The starting design is a 91-residue helical minibinder whose second and third helices lie against the target, a DUF3168 domain-containing protein. All structures and binding outcomes here are computed predictions, not assay results.

Target: MTFDEIRIAIESRMVAWDGVPVAYDGAPNGPSVDTAIANQEPWVRLTIQHGDSFVAGLGSEPCVRRPGLIMCQVFTKDNQGSRQAYQIADSLAAHLQFWRTGHLETLASSVQRVGPSEGNYQLNVTTPFRVG

Starting binder: SALDEFEQVFRMMQNVYRKMQAVGAARGPGDEEADRILARYDEEMGDYREIFVALAIDILQNGPGPEQRRVRQLARQFLDMRDAIDRILRQ

In silico complex, binder last:
């Protein structure tokens, strides 16, 4: 799978998620996300972080492995506790982890607490993937 | 409307999928011609998928709630269809 094929596979999965408004990397946010930001309502930013590709396998034909992370930055209203952010994280994890399509496979999601940031409470939900 | 275009693209993808099912069902062992035909259909599916995802994102970001729910419904159906295609291609 090419990097572009990885992008469209992950974006195809993400548009099927029944959660809060999502900002896609490199695109305008649109009214749904802008309204959520303005009203301090929950929203998510999707980004894809690629790791270093490496050659794997035996024989005369090399296989390329492409590890990476599906990064979901979860933003909720600051000073309201963390429950809503963790509920959104659980929903994202259930949707993104242990998923296979073509040569792409995702692993268990993890949560990293960022906490209060720029008027929001933030969690990062990371879902590792490997291709190949 | 954007939703009408989205639903039409999804119907086009369903038509490509039905053609892939037919070729897969008729494929014998080592059938290189069937494999080439399936690869061409999967490429056509990829072209529709780009349009499908772009429209989905547009409606999810700009459209009313009922249209957003419809987009999510069809997006889930596409994921099932993609899994089935992956099984055909692995044969």
């Amino acid at each position: 799978m090419t990097f572009d094929e990885i992008r469209i596979a992950i974006e195809s999965r993400m548009v099927a998620w029944d959660g809060v408004p999502v900002a896609y990397d490199g695109a305008p946010n649109g009214p749904s996300v802008d309204t959520a930001i303005a009203n301090q309502e929950p929203w998510v930013r999707l980004t894809i972080q690629h790791g270093d590709s490496f050659v794997a396998g035996l024989g005369s034909e090399p296989c390329v492995r492409r590890p990476g992370l599906i990064m979901c930055q979860v933003f909720t209203k600051d000073n309201q506790g963390s429950r809503q952010a963790y509920q959104i994280a659980d929903s994202l994890a259930a949707h993104l982890q242990f998923w296979r399509t073509g040569h792409l496979e995702t692993l268990a999601s993890s949560v990293q607490r960022v906490g209060p940031s720029e008027g929001n409470y933030q969690l990062n939900v990371t879902t590792p993937f490997r291709v190949g | 409307s954007a939703l009408d275009e989205f639903e039409q693209v999804f119907r086009m993808m369903q038509n490509v999928y039905r053609k892939m099912q037919a070729v897969g069902a008729a494929r014998g062992p080592g059938d290189e011609e069937a494999d080439r035909i399936l690869a061409r259909y999967d490429e056509e599916m990829g072209d529709y998928r780009e349009i499908f995802v772009a429209l989905a994102i547009d409606i999810l970001q700009n459209g009313p709630g009922p249209e957003q729910r419809r987009v999510r419904q069809l997006a889930r159906q596409f994921l099932d269809m993609r899994d089935a295609i992956d099984r055909i291609l692995r044969q």

From helix 2, the binder's Val53, Ala56, Ile57 and Leu60 cover a target helix bearing Ile8, Glu11, Ser12 and Val15, while its Gln61 reaches a neighboring loop. Helix 3 runs past the target's Arg13, Ala16, Asp18 and Thr101. Every swap below is in the binder.

## Position 60

What does leucine 60 to glutamine do? The variant ranks far lower. Gln60 trades packing against target Val15 for a hydrogen bond to its backbone, and the binder's Gln61 and Arg72 lose hydrogen bonds to target backbone. Those losses may outweigh the gain.

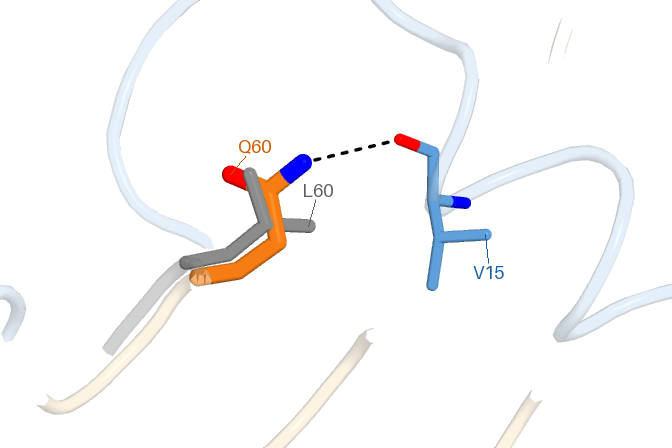
Leucine 60 to glutamine beside target Val15, with the old side chain gray, the new one orange and the target blue. Each close-up shows one of several predicted models, with close polar atoms joined by dashes; only those that persist from model to model count as bonds in the text.

## Positions 49 and 68

How do arginine 49 to leucine and glutamine 68 to arginine fare? The pair ranks higher and becomes the current lead. Leu49 gives up a hydrogen bond to target Ser12 but stays against Ile8, plausibly a good match for a nonpolar side chain. Position 68 only grazes the target either way. Neither swap is tested alone.

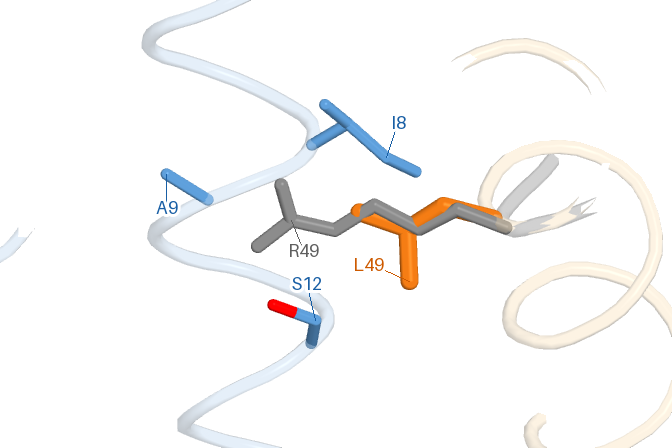
Arginine 49 to leucine near target Ile8 and Ser12.

## Positions 61, 62, 76 and 86

What about glutamine 61 to glutamate, asparagine 62 to leucine, arginine 76 to methionine and aspartate 86 to tyrosine? This is a far poorer predicted binder. Hydrogen bonds to target Val22, Thr101 and Gly102 disappear, as does position 62's contact with target Pro31. New packing by the binder's Met76 and Tyr86 apparently cannot compensate.

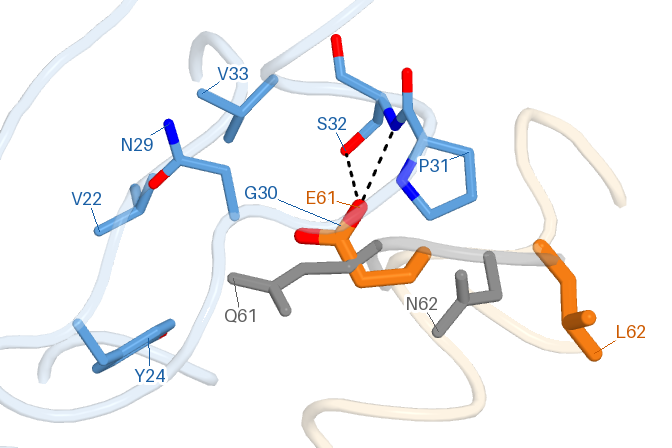
Glutamine 61 to glutamate and asparagine 62 to leucine near target Val22 and Asn29 through Val33.

## Positions 50, 62, 75 and 76

What follows from glutamate 50 to aspartate, asparagine 62 to tyrosine, alanine 75 to serine and arginine 76 to glutamine? The variant underperforms badly in silico, with no reliable placement. A polar serine may disturb the snug contact with target Val15 and Ala16, but that is conjecture.

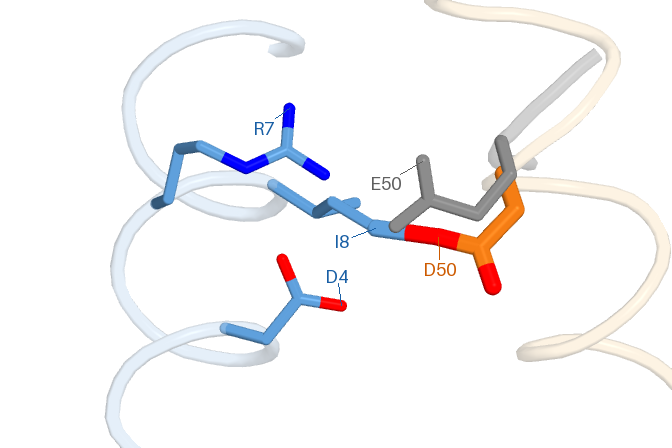
Glutamate 50 to aspartate near target Asp4, Arg7 and Ile8.

## Positions 60, 61, 72 and 76

How about leucine 60 to tyrosine, glutamine 61 to glutamate, arginine 72 to phenylalanine and arginine 76 to leucine? Predicted binding is much worse, and the binder's position is uncertain. The swaps remove a salt-bridge partner for target Asp18 and may crowd Val15.

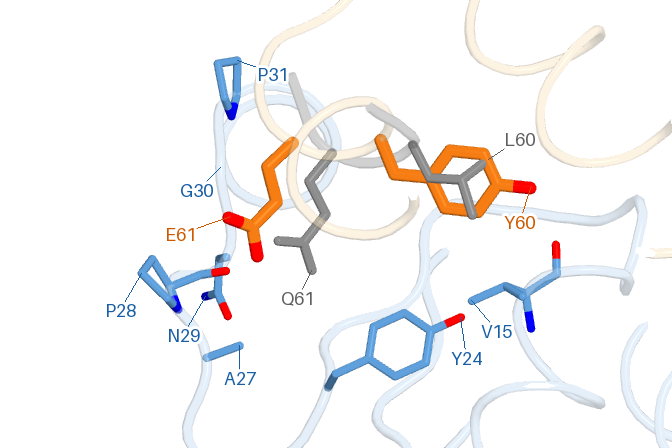
Leucine 60 to tyrosine and glutamine 61 to glutamate, laid onto the earlier pose near target Val15, Tyr24 and Asn29.

## Positions 56, 61, 72 and 79

Now consider alanine 56 to isoleucine, glutamine 61 to tryptophan, arginine 72 to glutamine and leucine 79 to glutamine: what happens? They are expected to hurt greatly. No dependable pose emerges, though added bulk beside target Val15 and Asn29 is a possible cause.

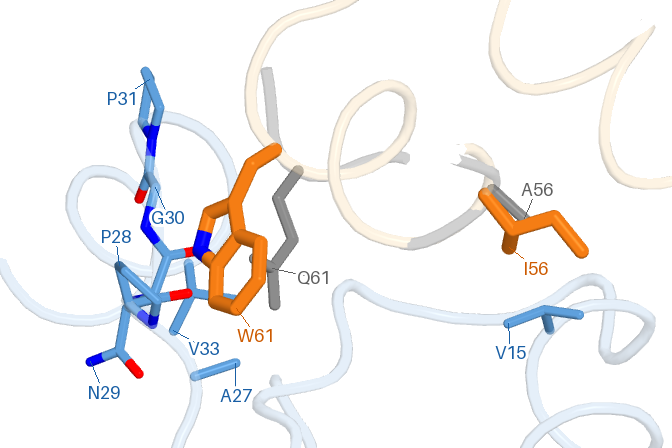
Alanine 56 to isoleucine and glutamine 61 to tryptophan, overlaid on the earlier pose near target Val15 and Asn29.

## Position 72

What does arginine 72 to threonine do alone? It ranks lower. Thr72 rests against target Ala16 and Asp18 but cannot keep the salt bridge to Asp18, which the binder's Arg76 takes up. The contacts do not clearly explain the drop.

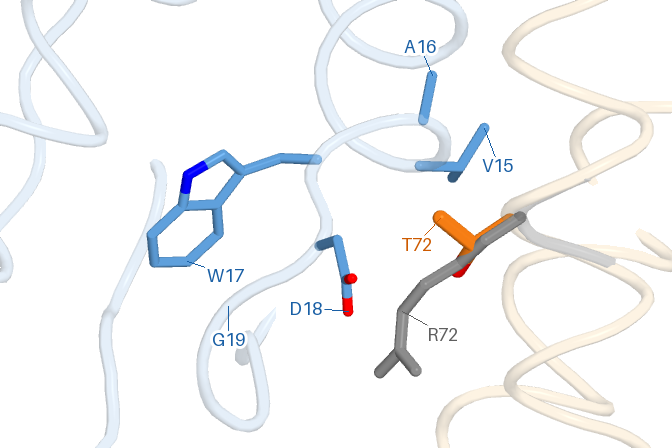
Arginine 72 to threonine near target Ala16 and Asp18.

## Positions 60 and 68

How do leucine 60 to tryptophan and arginine 68 to glutamine compare? The variant is predicted to bind far worse and cannot be placed with confidence. Position 68 has little contact, so suspicion falls on fitting a large ring beside target Val15.

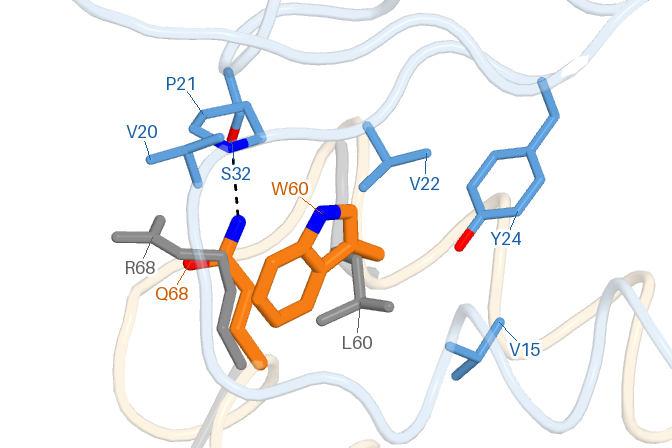
Leucine 60 to tryptophan and arginine 68 to glutamine near target Val15, Tyr24 and Ser32.

## Positions 12, 60, 76 and 79

What comes of methionine 12 to asparagine, leucine 60 to glutamine, arginine 76 to glutamine and leucine 79 to glutamine? The variant outperforms in silico, and all four swaps enter the current lead.

Gln60 and Gln76 hydrogen-bond to the backbone of target Val15 and Ala16, respectively. Gln79 keeps leucine's packing on target Arg13 and adds a hydrogen bond to it. The binder's Asn12 makes no lasting target contact. The amides may work together along this helix, since Gln60 alone fared poorly, but no single swap can take the credit.

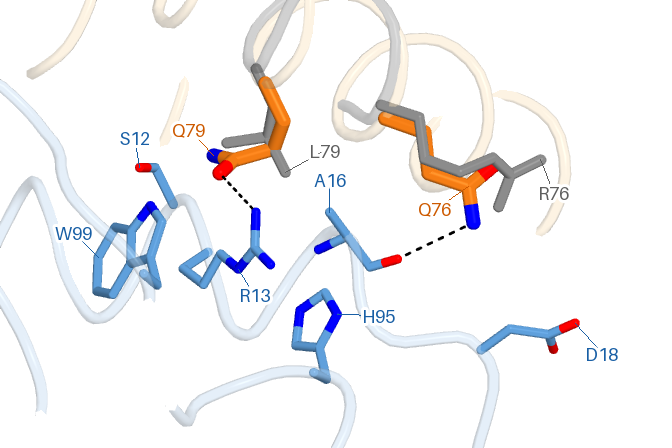
Arginine 76 and leucine 79, each to glutamine, near target Arg13 and Ala16.

## Positions 53, 72, 79 and 86

Where do valine 53 to leucine, arginine 72 to tyrosine, glutamine 79 to valine and aspartate 86 to leucine leave the design? It ranks far lower, without a trustworthy pose. Valine and leucine side chains cannot supply the hydrogen bonds that positions 79 and 86 made to target Arg13 and Gly102, which may contribute.

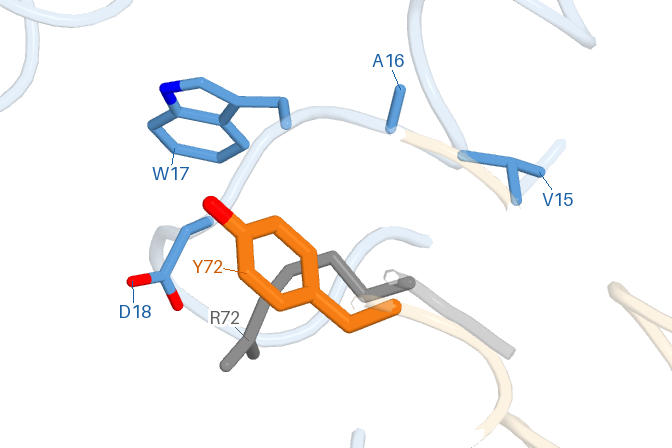
Arginine 72 to tyrosine near target Ala16 and Asp18.

## Positions 49, 50, 61 and 72

What of leucine 49 to alanine, glutamate 50 to arginine, glutamine 61 to asparagine and arginine 72 to tryptophan? The result is a poorer predicted binder. Arg50 turns a like-charge encounter with target Asp4 into a salt bridge. However, Ala49 scarcely reaches target Ile8, Asn61 drops the hydrogen bond to Pro28's backbone, and Trp72 loses the Asp18 salt bridge. Any benefit from Arg50 stays hidden.

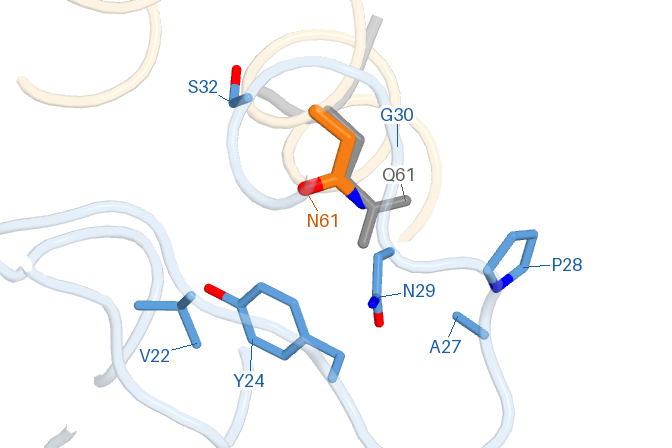
Glutamine 61 to asparagine near target Pro28, Gly30 and Ser32.

## Position 79

What happens with glutamine 79 to glutamate? It is expected to hurt substantially. Glu79 gains a salt bridge to target Arg13 and hydrogen bonds to Ser12 and Trp99, so the contacts do not explain the result. Perhaps partly burying a charge costs more than they repay.

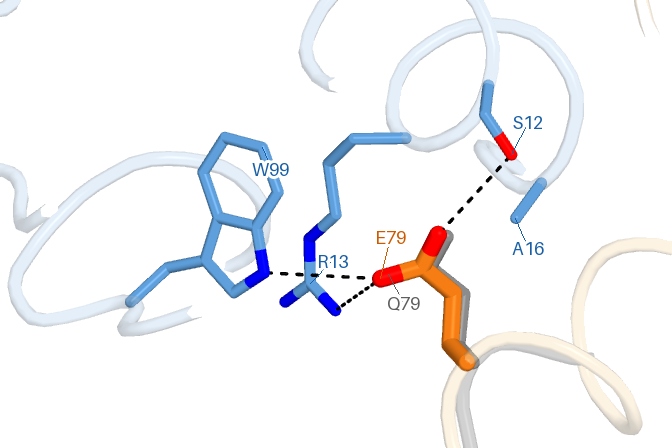
Glutamine 79 to glutamate among target Ser12, Arg13 and Trp99.

## Positions 49, 60, 82 and 90

How do leucine 49 to methionine, glutamine 60 to lysine, arginine 82 to glutamine and arginine 90 to glutamine fare? They underperform sharply in silico. Met49 still meets target Ile8, and positions 82 and 90 are peripheral. Lys60 bonds to the backbone of target Val15 and Trp17 but loses Ser32, and its charge may be unwelcome there.

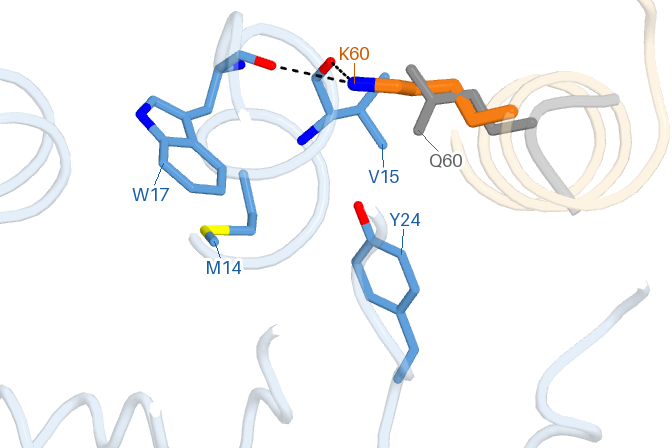
Glutamine 60 to lysine near target Val15 and Trp17.

## Positions 62, 78, 82 and 83

What about asparagine 62 to aspartate, phenylalanine 78 to isoleucine, arginine 82 to glutamate and aspartate 83 to tyrosine? The variant ranks much lower. All four original residues only brush the target, and Asp62 now packs against target Pro31, leaving the decline unexplained.

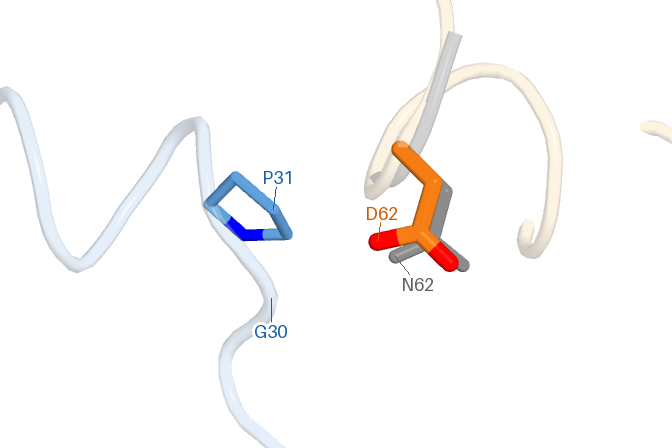
Asparagine 62 to aspartate beside target Gly30 and Pro31.

## Positions 49 and 75

What do leucine 49 to phenylalanine and alanine 75 to glycine bring? Binding is predicted to be far worse. Phe49, though larger, hardly meets target Ile8. Gly75 lacks the methyl group that sat against target Val15 and Ala16, and may also loosen its own helix.

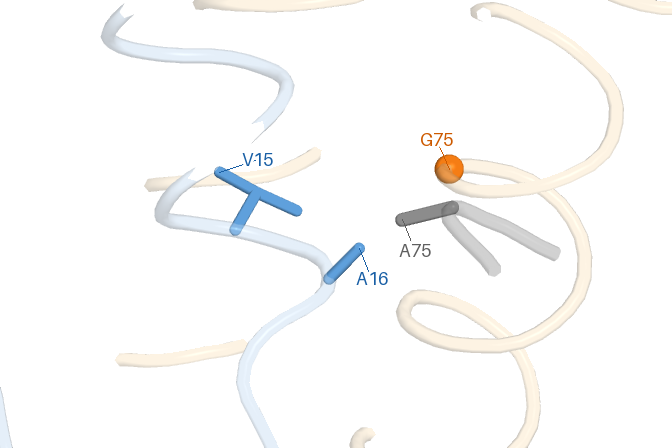
Alanine 75 to glycine opposite target Val15 and Ala16.

## Positions 50 and 76

How does the design respond to glutamate 50 to aspartate and glutamine 76 to phenylalanine? It becomes a much poorer predicted binder. Asp50 gains a salt bridge to target Arg7 but remains near the like-charged Asp4. Phe76 packs on target Ala16 without the backbone hydrogen bond, a plausible source of the loss.

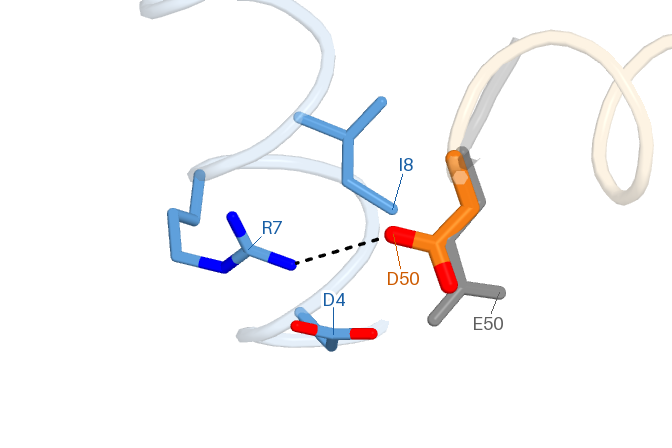
Glutamate 50 to aspartate beside target Asp4, Arg7 and Ile8.

## Position 72

What does arginine 72 to threonine do in the current lead? This time it ranks higher and is kept. Thr72 still touches target Asp18, without the salt bridge. The binder's Ile57 gains packing on target Val15, and its Gln61 shifts a hydrogen bond from target Pro28 to Val22. The reversal suggests that neighbors matter, possibly including the binder's Gln76.

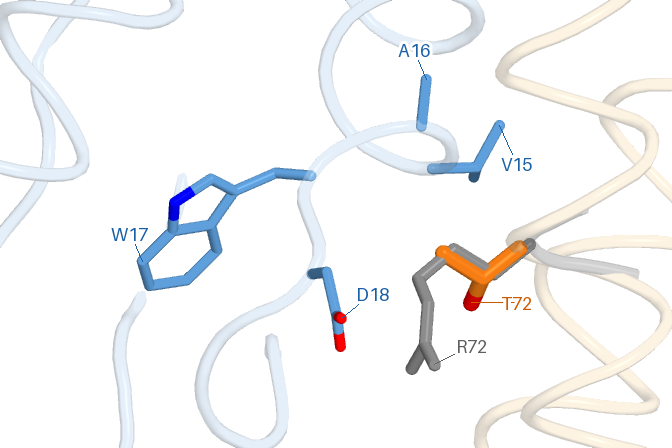
Arginine 72 to threonine near target Val15 and Asp18.

## What this target wants

The best design ranks far higher than the start and has a confidently predicted interface. It carries Asn12, Leu49, Gln60, Arg68, Thr72, Gln76 and Gln79.

Final binder: SALDEFEQVFRNMQNVYRKMQAVGAARGPGDEEADRILARYDEEMGDYLEIFVALAIDIQQNGPGPERRRVTQLAQQFQDMRDAIDRILRQ

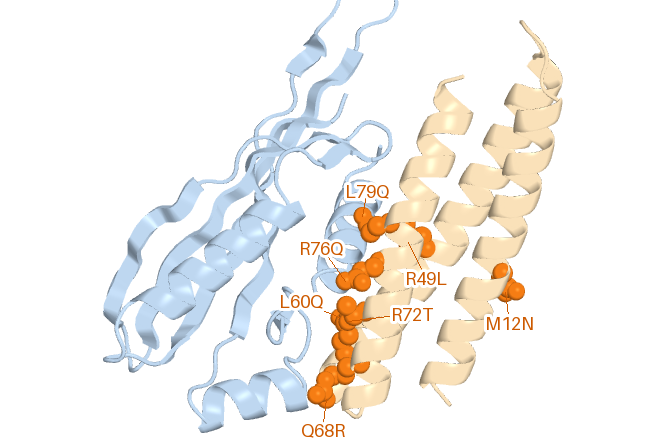
The final complex, target pale blue and binder pale orange, with changed side chains as orange spheres.

The predictions favor compact nonpolar side chains along the target helix: the binder's Leu49 on Ile8, Val53 on Glu11 and Ser12, and Ala56, Ile57 and Ala75 around Val15. Beside these, they favor neutral hydrogen-bonding glutamines at binder positions 60, 76 and 79, supported as a group, facing target Val15, Ala16 and Arg13. The binder's Gln61 holds the target backbone at Val22, Asn29 and Ser32, and its Asp86 does so at Gly102. With those glutamines present, threonine is preferred to arginine at binder position 72.

The predictions disfavor glutamate at binder position 79. More tentatively, because these swaps came in combinations, they argue against aromatic rings at 49, 60, 61, 72 and 76, lysine at 60, and replacing Gln61 or Ala75. An extra salt bridge is no assurance of better predicted binding.